In Silico Affinity Maturation of a Nanobody Against an Anti-Sigma Factor Antagonist

The target is an anti-sigma factor antagonist, a bacterial protein that helps free a sigma factor by binding the protein that restrains it. The binder is a nanobody, numbered here straight along its chain rather than by an antibody scheme.

Target sequence: MEIKEHKEGNIIILEPNGRLDTNTSDEFEAKLVGLTDEEELRLVIDLIHVDYISSAGLRVLLMAAKKLKIMNGSIVLCSMSNHIKEVFDIAGFTPIFSIEHSRDKAIESLR

Starting nanobody sequence: QVQLVESGGGLVQAGDSLRLSCAASGRTESLFAMGWFRQAPGKERERVASIFVATGGTDYADSVKGRFTISRDNAKRTLYLQMNTLKPEDTAVYYCAALTFSMLTYWGQGTQVTVSS

In silico complex, binder last:
Amino acid sequence: MEIKEHKEGNIIILEPNGRLDTNTSDEFEAKLVGLTDEEELRLVIDLIHVDYISSAGLRVLLMAAKKLKIMNGSIVLCSMSNHIKEVFDIAGFTPIFSIEHSRDKAIESLR
Amino acid sequence: QVQLVESGGGLVQAGDSLRLSCAASGRTESLFAMGWFRQAPGKERERVASIFVATGGTDYADSVKGRFTISRDNAKRTLYLQMNTLKPEDTAVYYCAALTFSMLTYWGQGTQVTVSS
Repeated sequence: MEIKEHKEGNIIILEPNGRLDTNTSDEFEAKLVGLTDEEELRLVIDLIHVDYISSAGLRVLLMAAKKLKIMNGSIVLCSMSNHIKEVFDIAGFTPIFSIEHSRDKAIESLR
Repeated sequence: QVQLVESGGGLVQAGDSLRLSCAASGRTESLFAMGWFRQAPGKERERVASIFVATGGTDYADSVKGRFTISRDNAKRTLYLQMNTLKPEDTAVYYCAALTFSMLTYWGQGTQVTVSS
């Protein structure tokens, strides 16, 4: 899985590409853990190129949100496809996460 | 495959209660979560409540907290929405939705709820 990384001030933007599933979740989790270990505690996950999230991928996102909350950091998701929005809505995950329409709005929400 | 059929909608007065049912059939053992959604004319569909099938854990939209209760009868494979203290603002088509462990989504056809002042 390719993960593009940007930094805007004290905000790290990650843009994973493809599927967040059993085959890719360990790599994505390792990236998130590495950032929190380096005290990068303001994260934007731009899902514009993510077309599928499995239960394994959802667990990684939930773990990251919980860890960052404990560390007084933040994670914001953005650019969800309609299908991923449905998954989050039916599962009741929408109120657990900070979610914005776009990367720009996600960055703004963290300033 | 999962099929969802809502029932129990109707016309009621403000302050009344109404109970919606959603009968689930097919491969219901694959269900991870279920929820109720609603869509008023000219508005986007919004989540009302969710329930995790295995744990019974629930979550509610702020607009309905304290008034609505989601529940599921596992033996009957039926999802319920108990709606108390109904307001004209609750007028909408109400939809049942389900999410499987393989991340497939299913929707019912909807049942109309109309709350008159």

The structures and binding effects here are computed: treat them as a structure prediction model's presumably sensible guesses, not as laboratory results.

In the starting model, the nanobody covers a largely hydrophobic patch of the target centered on I90. From CDR3, A97 and L99 pack against I90, and L99 also reaches target V87. M103 nestles among target Y52, I53, S54, S55 and V87, while its backbone hydrogen-bonds to H83. T105 hydrogen-bonds to target E86. From CDR2, the S50 side chain hydrogen-bonds to the backbone of I90, and F52 packs on A91 and F93. Framework residues F37, R47 and W107 complete the contact, touching target D89, I90, G92, P95 and E86. This design is the first baseline, and each variant below is compared with the best design so far.

Variant 1 makes two CDR3 swaps, A97->L and L99->E. Together they are predicted to impair binding, so the baseline stays. A97 had packed on target I90, but L97 finds no lasting partner. L99 had packed on V87 and I90, whereas E99 sits against target R59 in a shifted pose. A likely reason is charge: an acidic side chain suits a basic arginine better than a hydrophobic patch.

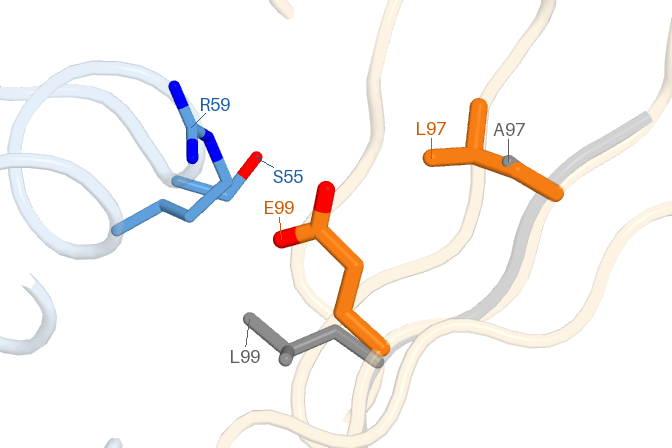
L99->E and A97->L near target S55 and R59, with the old side chains in gray, the new ones in orange and the target's residues in blue. The close-ups each come from a single predicted structure, whose polar contacts are dashed; the text counts only contacts that most of the models share.

Variant 2 combines A33->I in CDR1 with L99->Y in CDR3. The pair is predicted to impair binding severely, and the baseline is unchanged. A33 only grazes target I90 and A91, while L99 packs on V87 and I90. With both swaps, the model no longer settles on a reliable binding arrangement. Both new side chains are larger, so crowding is a plausible cause, though the two effects can't be separated.

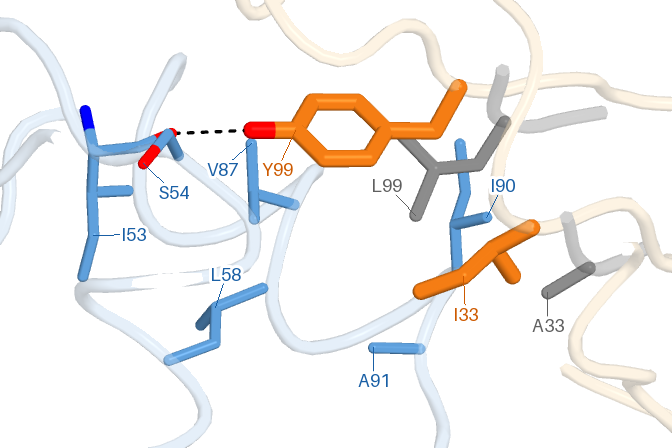
L99->Y and A33->I beside target I53, S54, L58, V87, I90 and A91.

Variant 3 pairs S50->T in CDR2 with L99->F in CDR3. Binding is again predicted to be strongly impaired, and neither swap is kept. In the baseline, the S50 side chain hydrogen-bonds to the backbone of target I90, and L99 packs on V87 and I90. The variant gives no dependable pose, so there are no new contacts to compare. Phenylalanine is hydrophobic like leucine, which suggests that its size or flat ring may be the difficulty at 99.

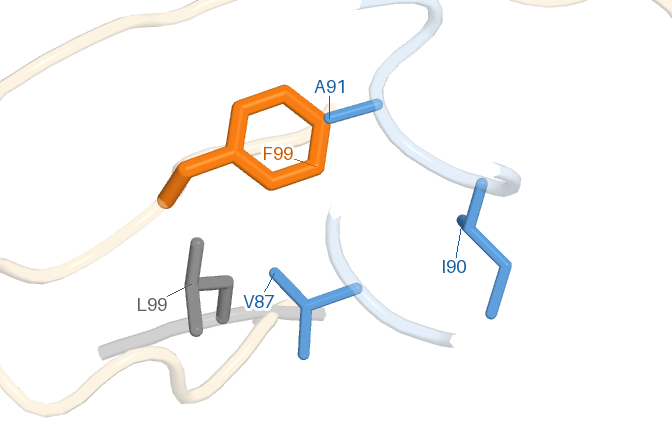
L99->F facing target V87, I90 and A91.

Variant 4 carries A33->K in CDR1 and D59->L in CDR2. It is predicted to impair binding greatly, and the baseline stands. Both original residues touch the target only lightly, A33 at I90 and A91 and D59 at P95. The model can't place the variant with confidence. Lysine brings length and positive charge to a spot beside hydrophobic residues, a plausible problem, but D59->L may contribute too.

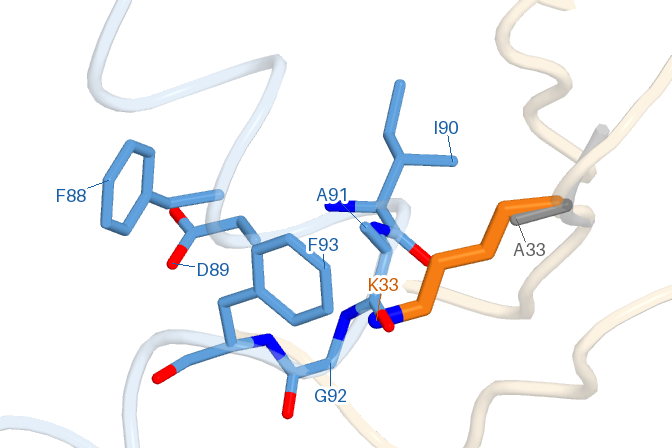
A33->K, laid onto the earlier design's pose, near target F88, D89, I90, A91, G92 and F93.

Variant 5 makes two CDR2 swaps, S50->T and D59->N. This pair is predicted to improve binding, and both swaps enter the baseline. T50 packs on target I90 in place of the hydrogen bond S50 made to that residue's backbone. N59 lightly touches A91 and G92, where D59 had brushed P95. Asparagine stays polar while shedding the negative charge, which may help, but the contacts don't show which swap matters more.

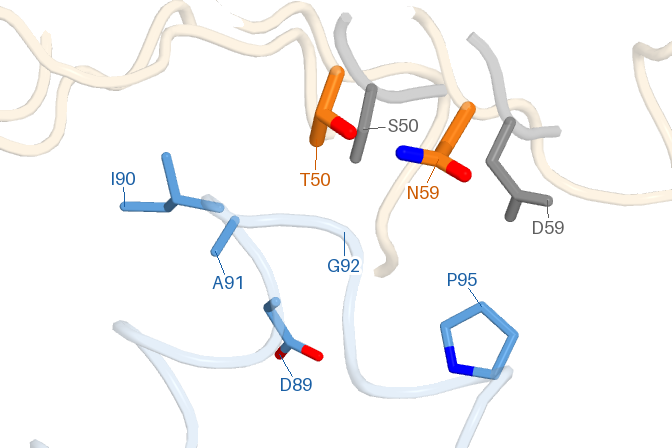
S50->T and D59->N around target D89, I90, A91, G92 and P95.

Variant 6 tries T50->M in CDR2 with A97->Y in CDR3. The model predicts a severe loss of binding, so T50 and A97 remain. Both pack on target I90 in the baseline, and with both replaced no trustworthy pose emerges. Each new side chain is much larger than the old one, so there may be too little room around I90.

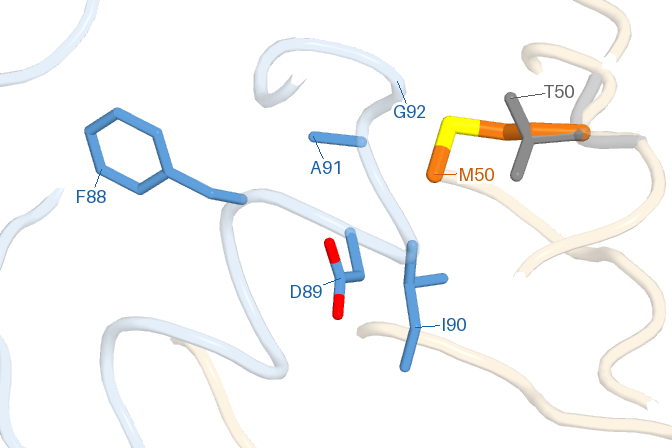
T50->M, laid onto the earlier design's pose, near target F88, D89, I90, A91 and G92.

Variant 7 changes CDR3 at two places, M103->F and T105->H. Binding is predicted to be badly impaired, and the baseline holds. M103 packs on target Y52, S54, S55 and V87 and hydrogen-bonds to H83 through its backbone; T105 hydrogen-bonds to E86 and packs on I90. The variant has no well-defined pose. Both swaps introduce rings at well-packed positions, a possible cause, but neither was tested alone.

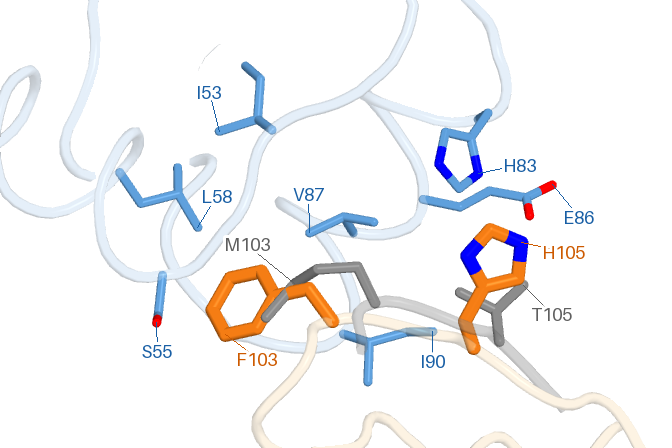
M103->F and T105->H among target I53, S55, L58, H83, E86, V87 and I90.

Variant 8 joins T50->R in CDR2 to L99->F in CDR3. It is predicted to impair binding strongly and is set aside. T50 packs on target I90, and L99 on V87, I90 and A91; the model finds no convincing replacement for these contacts. Arginine is long and charged, a poor match for the small threonine's place against I90, while F99 may add its own strain.

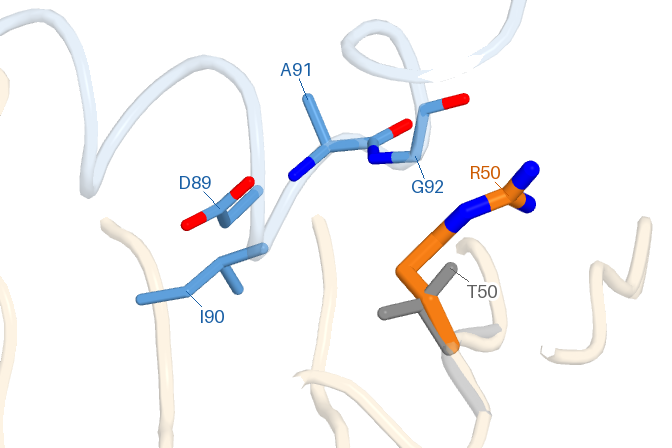
T50->R, laid onto the earlier design's pose, near target D89, I90, A91 and G92.

Variant 9 places two swaps in CDR2, T50->S and F52->K. Binding is predicted to be essentially unchanged, so the baseline is kept. S50 still packs on target I90. F52 had packed on A91, while K52 only skims A91 and F93. Nearby, F32 gains packing on A91, and R47 trades P95 for D89. These gains and losses may roughly cancel.

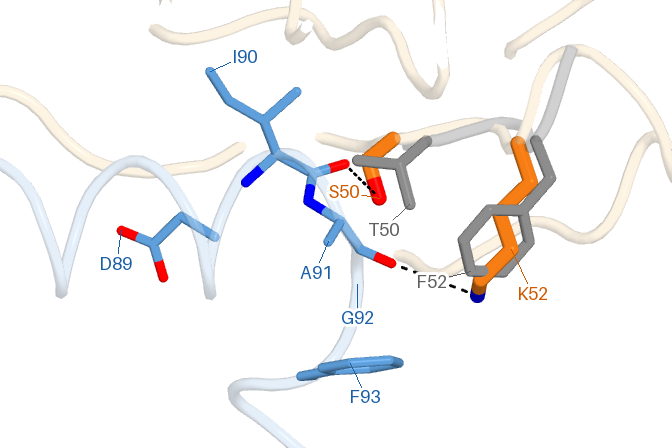
T50->S and F52->K near target D89, I90, A91, G92 and F93.

Variant 10 brings F52->L in CDR2 and S102->G in CDR3. The two are predicted to improve binding, and both join the baseline. L52 touches target A91 more lightly than F52 did, and the backbone at 102 keeps its hydrogen bond to Y52. T50 also gains packing on G92. That bond doesn't need the serine side chain, which may be why glycine is tolerated, but the contacts don't fully explain the gain.

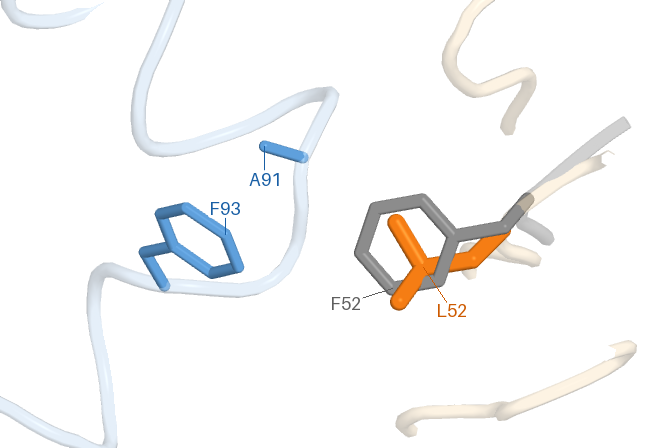
F52->L beside target A91 and F93.

Variant 11 enlarges two CDR1 residues, F32->W and G35->F. Binding is predicted to be severely impaired, leaving the baseline as it was. F32 lightly touches target A91 and F93, and G35 barely reaches I90. No reliable pose survives the change. Bulk is the simplest suspect, especially at 35, where glycine has no side chain at all.

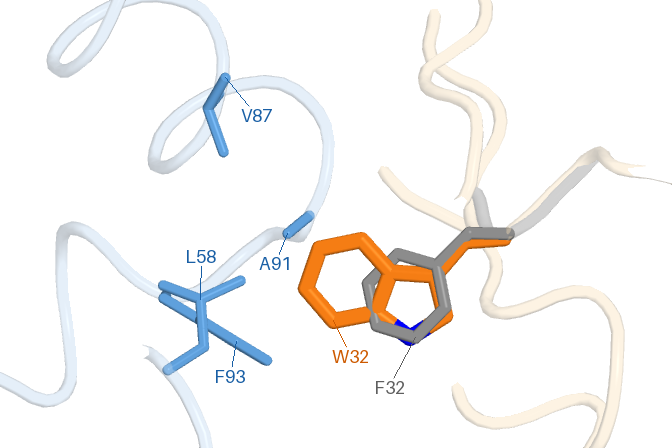
F32->W, laid onto the earlier design's pose, near target L58, V87, A91 and F93.

Variant 12 swaps G35->N in CDR1 and T105->Y in CDR3. The prediction is a large loss of binding, and neither swap is retained. G35 only brushes target I90, but T105 hydrogen-bonds to E86 and packs on E86 and I90. The model offers no settled pose for the variant. Both replacements are bigger, so crowding could come from either site.

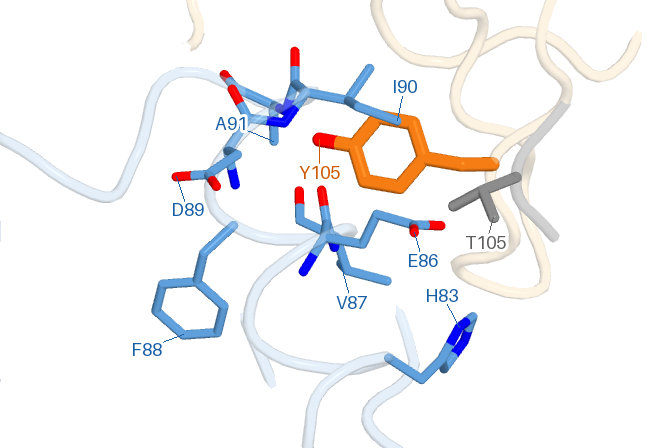
T105->Y, laid onto the earlier design's pose, near target H83, E86, V87, F88, D89, I90 and A91.

Variant 13 couples F32->L in CDR1 with L99->W in CDR3. It is predicted to impair binding heavily, and the baseline persists. F32 sits lightly against target A91 and F93, while L99 packs on V87, I90 and A91. The altered design has no confident placement. One swap removes an aromatic ring and the other adds a large one, so either could upset the fit.

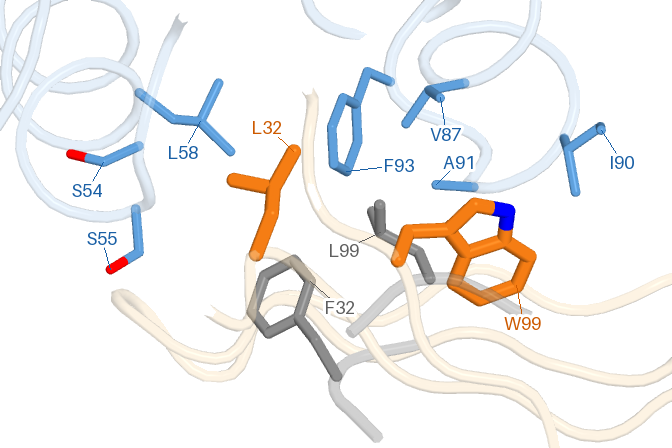
L99->W and F32->L around target S54, S55, L58, V87, I90, A91 and F93.

Variant 14 uses L99->M and T105->Y, both in CDR3. Together they are predicted to impair binding, so the baseline is not replaced. M99 keeps L99's packing on target V87, I90 and A91. Y105 packs on H83, E86 and I90, but exchanges T105's hydrogen bond to E86 for one to H83. The backbone of M103 loses its own bond to H83, and W107 loses packing on E86. The larger tyrosine may be displacing these neighbors.

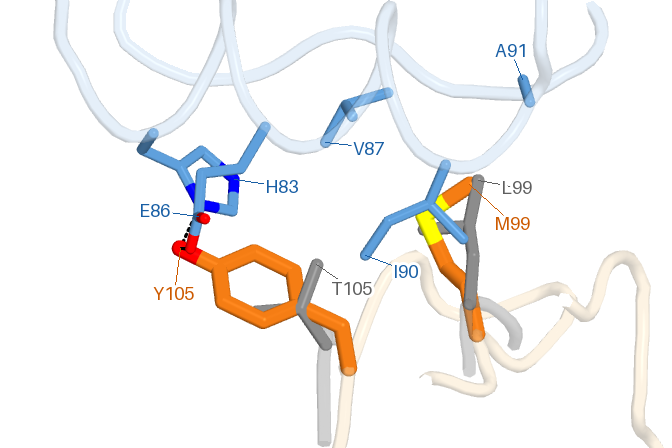
T105->Y and L99->M near target H83, E86, V87, I90 and A91.

Variant 15 pairs M34->F in CDR1 with T50->I in CDR2. Binding is predicted to be greatly impaired, and both original residues stay. M34 hardly touches target I90, whereas T50 packs on I90 and G92. The model reaches no firm pose. Isoleucine is close to threonine in shape but lacks its hydroxyl, so lost polarity may matter at 50, though M34->F is an equally possible culprit.

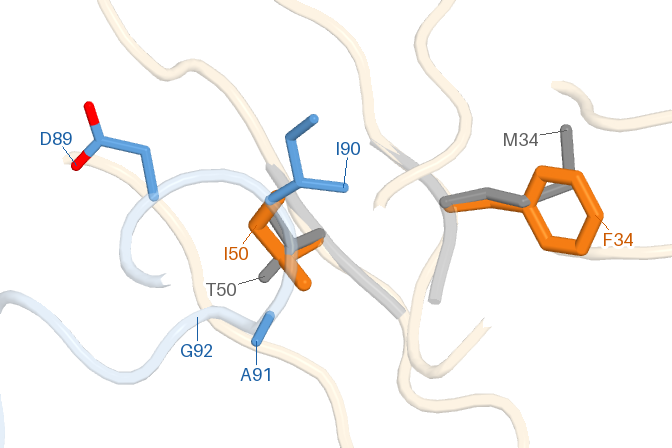
T50->I, laid onto the earlier design's pose, near target D89, I90, A91 and G92.

Variant 16 combines N59->Y in CDR2 with A97->V in CDR3. The pair is predicted to impair binding severely, and the baseline remains. Y59 packs on target P95, where N59 had only brushed G92 and P95, and V97 still packs on I90. R47 even gains a hydrogen bond to the backbone of D89. Against that, T50 loses G92 and L99 loses A91. These modest losses don't account for so large a drop.

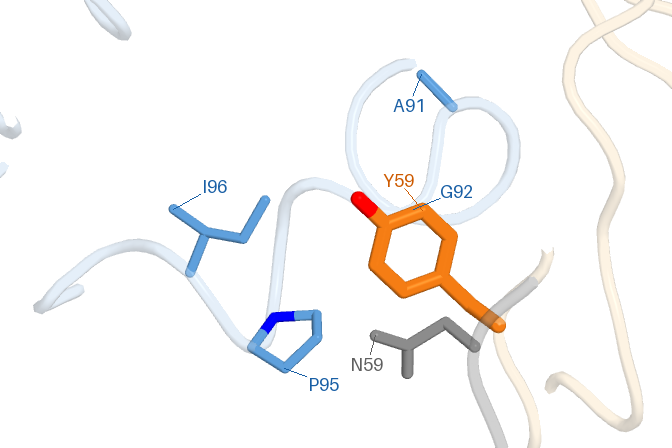
N59->Y beside target A91, G92, P95 and I96.

Variant 17 makes neighboring CDR1 swaps, F32->V and A33->T. It is predicted to impair binding, and the baseline is retained. F32 had lightly touched target A91 and F93, but V32 makes no stable contact. T33 still packs on I90, as A33 did. T105 gains V87, yet R47 loses P95 and T50 loses both I90 and G92. Valine is smaller and lacks an aromatic ring, which probably explains the lost contact at 32.

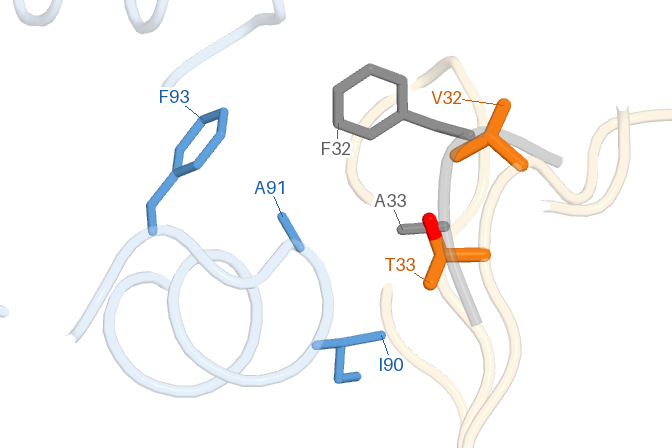
A33->T and F32->V near target I90, A91 and F93.

Variant 18 puts F32->Y in CDR1 together with A98->Q in CDR3. This combination is predicted to improve binding, and both swaps are carried into the baseline. Y32 packs on target S55, L58, A91 and F93, well beyond F32's light touch on the last two. Q98 still only grazes I90, while L52 gains packing on F93. Tyrosine keeps the aromatic ring and adds a polar hydroxyl, which may suit this mixed surface.

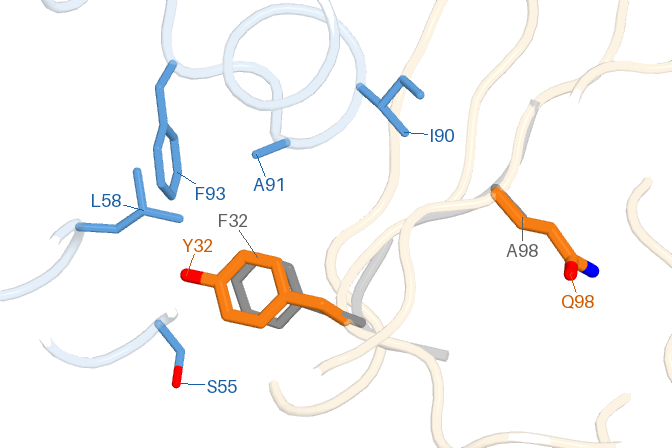
F32->Y and A98->Q near target S55, L58, I90, A91 and F93.

Variant 18 is the best design overall, and it is predicted to bind far better than the starting nanobody. It differs by F32->Y, S50->T, F52->L, D59->N, A98->Q and S102->G.

Final nanobody sequence: QVQLVESGGGLVQAGDSLRLSCAASGRTESLYAMGWFRQAPGKERERVATILVATGGTNYADSVKGRFTISRDNAKRTLYLQMNTLKPEDTAVYYCAQLTFGMLTYWGQGTQVTVSS

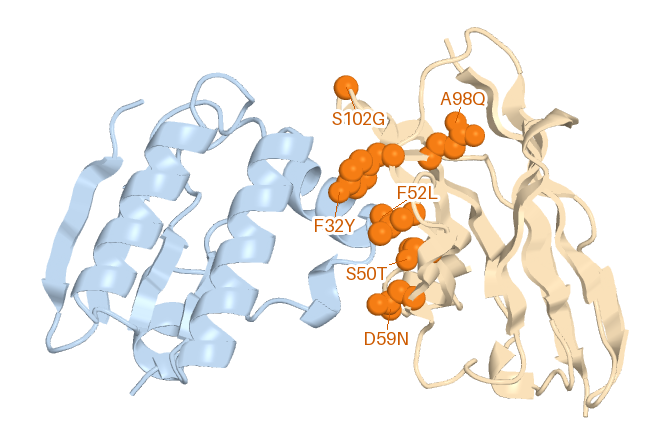
The whole final complex, with the target in pale blue, the nanobody in pale orange and the side chains that differ from the start as orange spheres.

What the predictions favor is a compact, mostly hydrophobic surface over target I90, with polar contacts at its edge. L99 is central, packing on V87, I90 and A91. Every replacement tried there, whether acidic, aromatic or methionine, came in a weaker variant, though always with a partner swap. A97 and A33 also face I90 and seem to want small side chains; larger ones appeared only in weaker variants. G35 follows the same pattern.

At 50, a small side chain with a hydroxyl looks best: threonine is in the final design and serine is tolerated, while methionine, arginine and isoleucine all came with severe losses. At 32, tyrosine is favored near S55, L58, A91 and F93; tryptophan, leucine and valine fared worse in their pairings. Position 52 is more forgiving, accepting leucine and, with little change, lysine. At 59, asparagine is preferred over the leucine and tyrosine variants.

At the polar edge, the predictions favor keeping T105 for its hydrogen bond to target E86, M103 for its packing and its backbone bond to H83, and the backbone bond from G102 to Y52. The main things to avoid are added bulk around I90 and charge at 99 or 50. Because every variant changed two residues, these remain tendencies rather than isolated effects.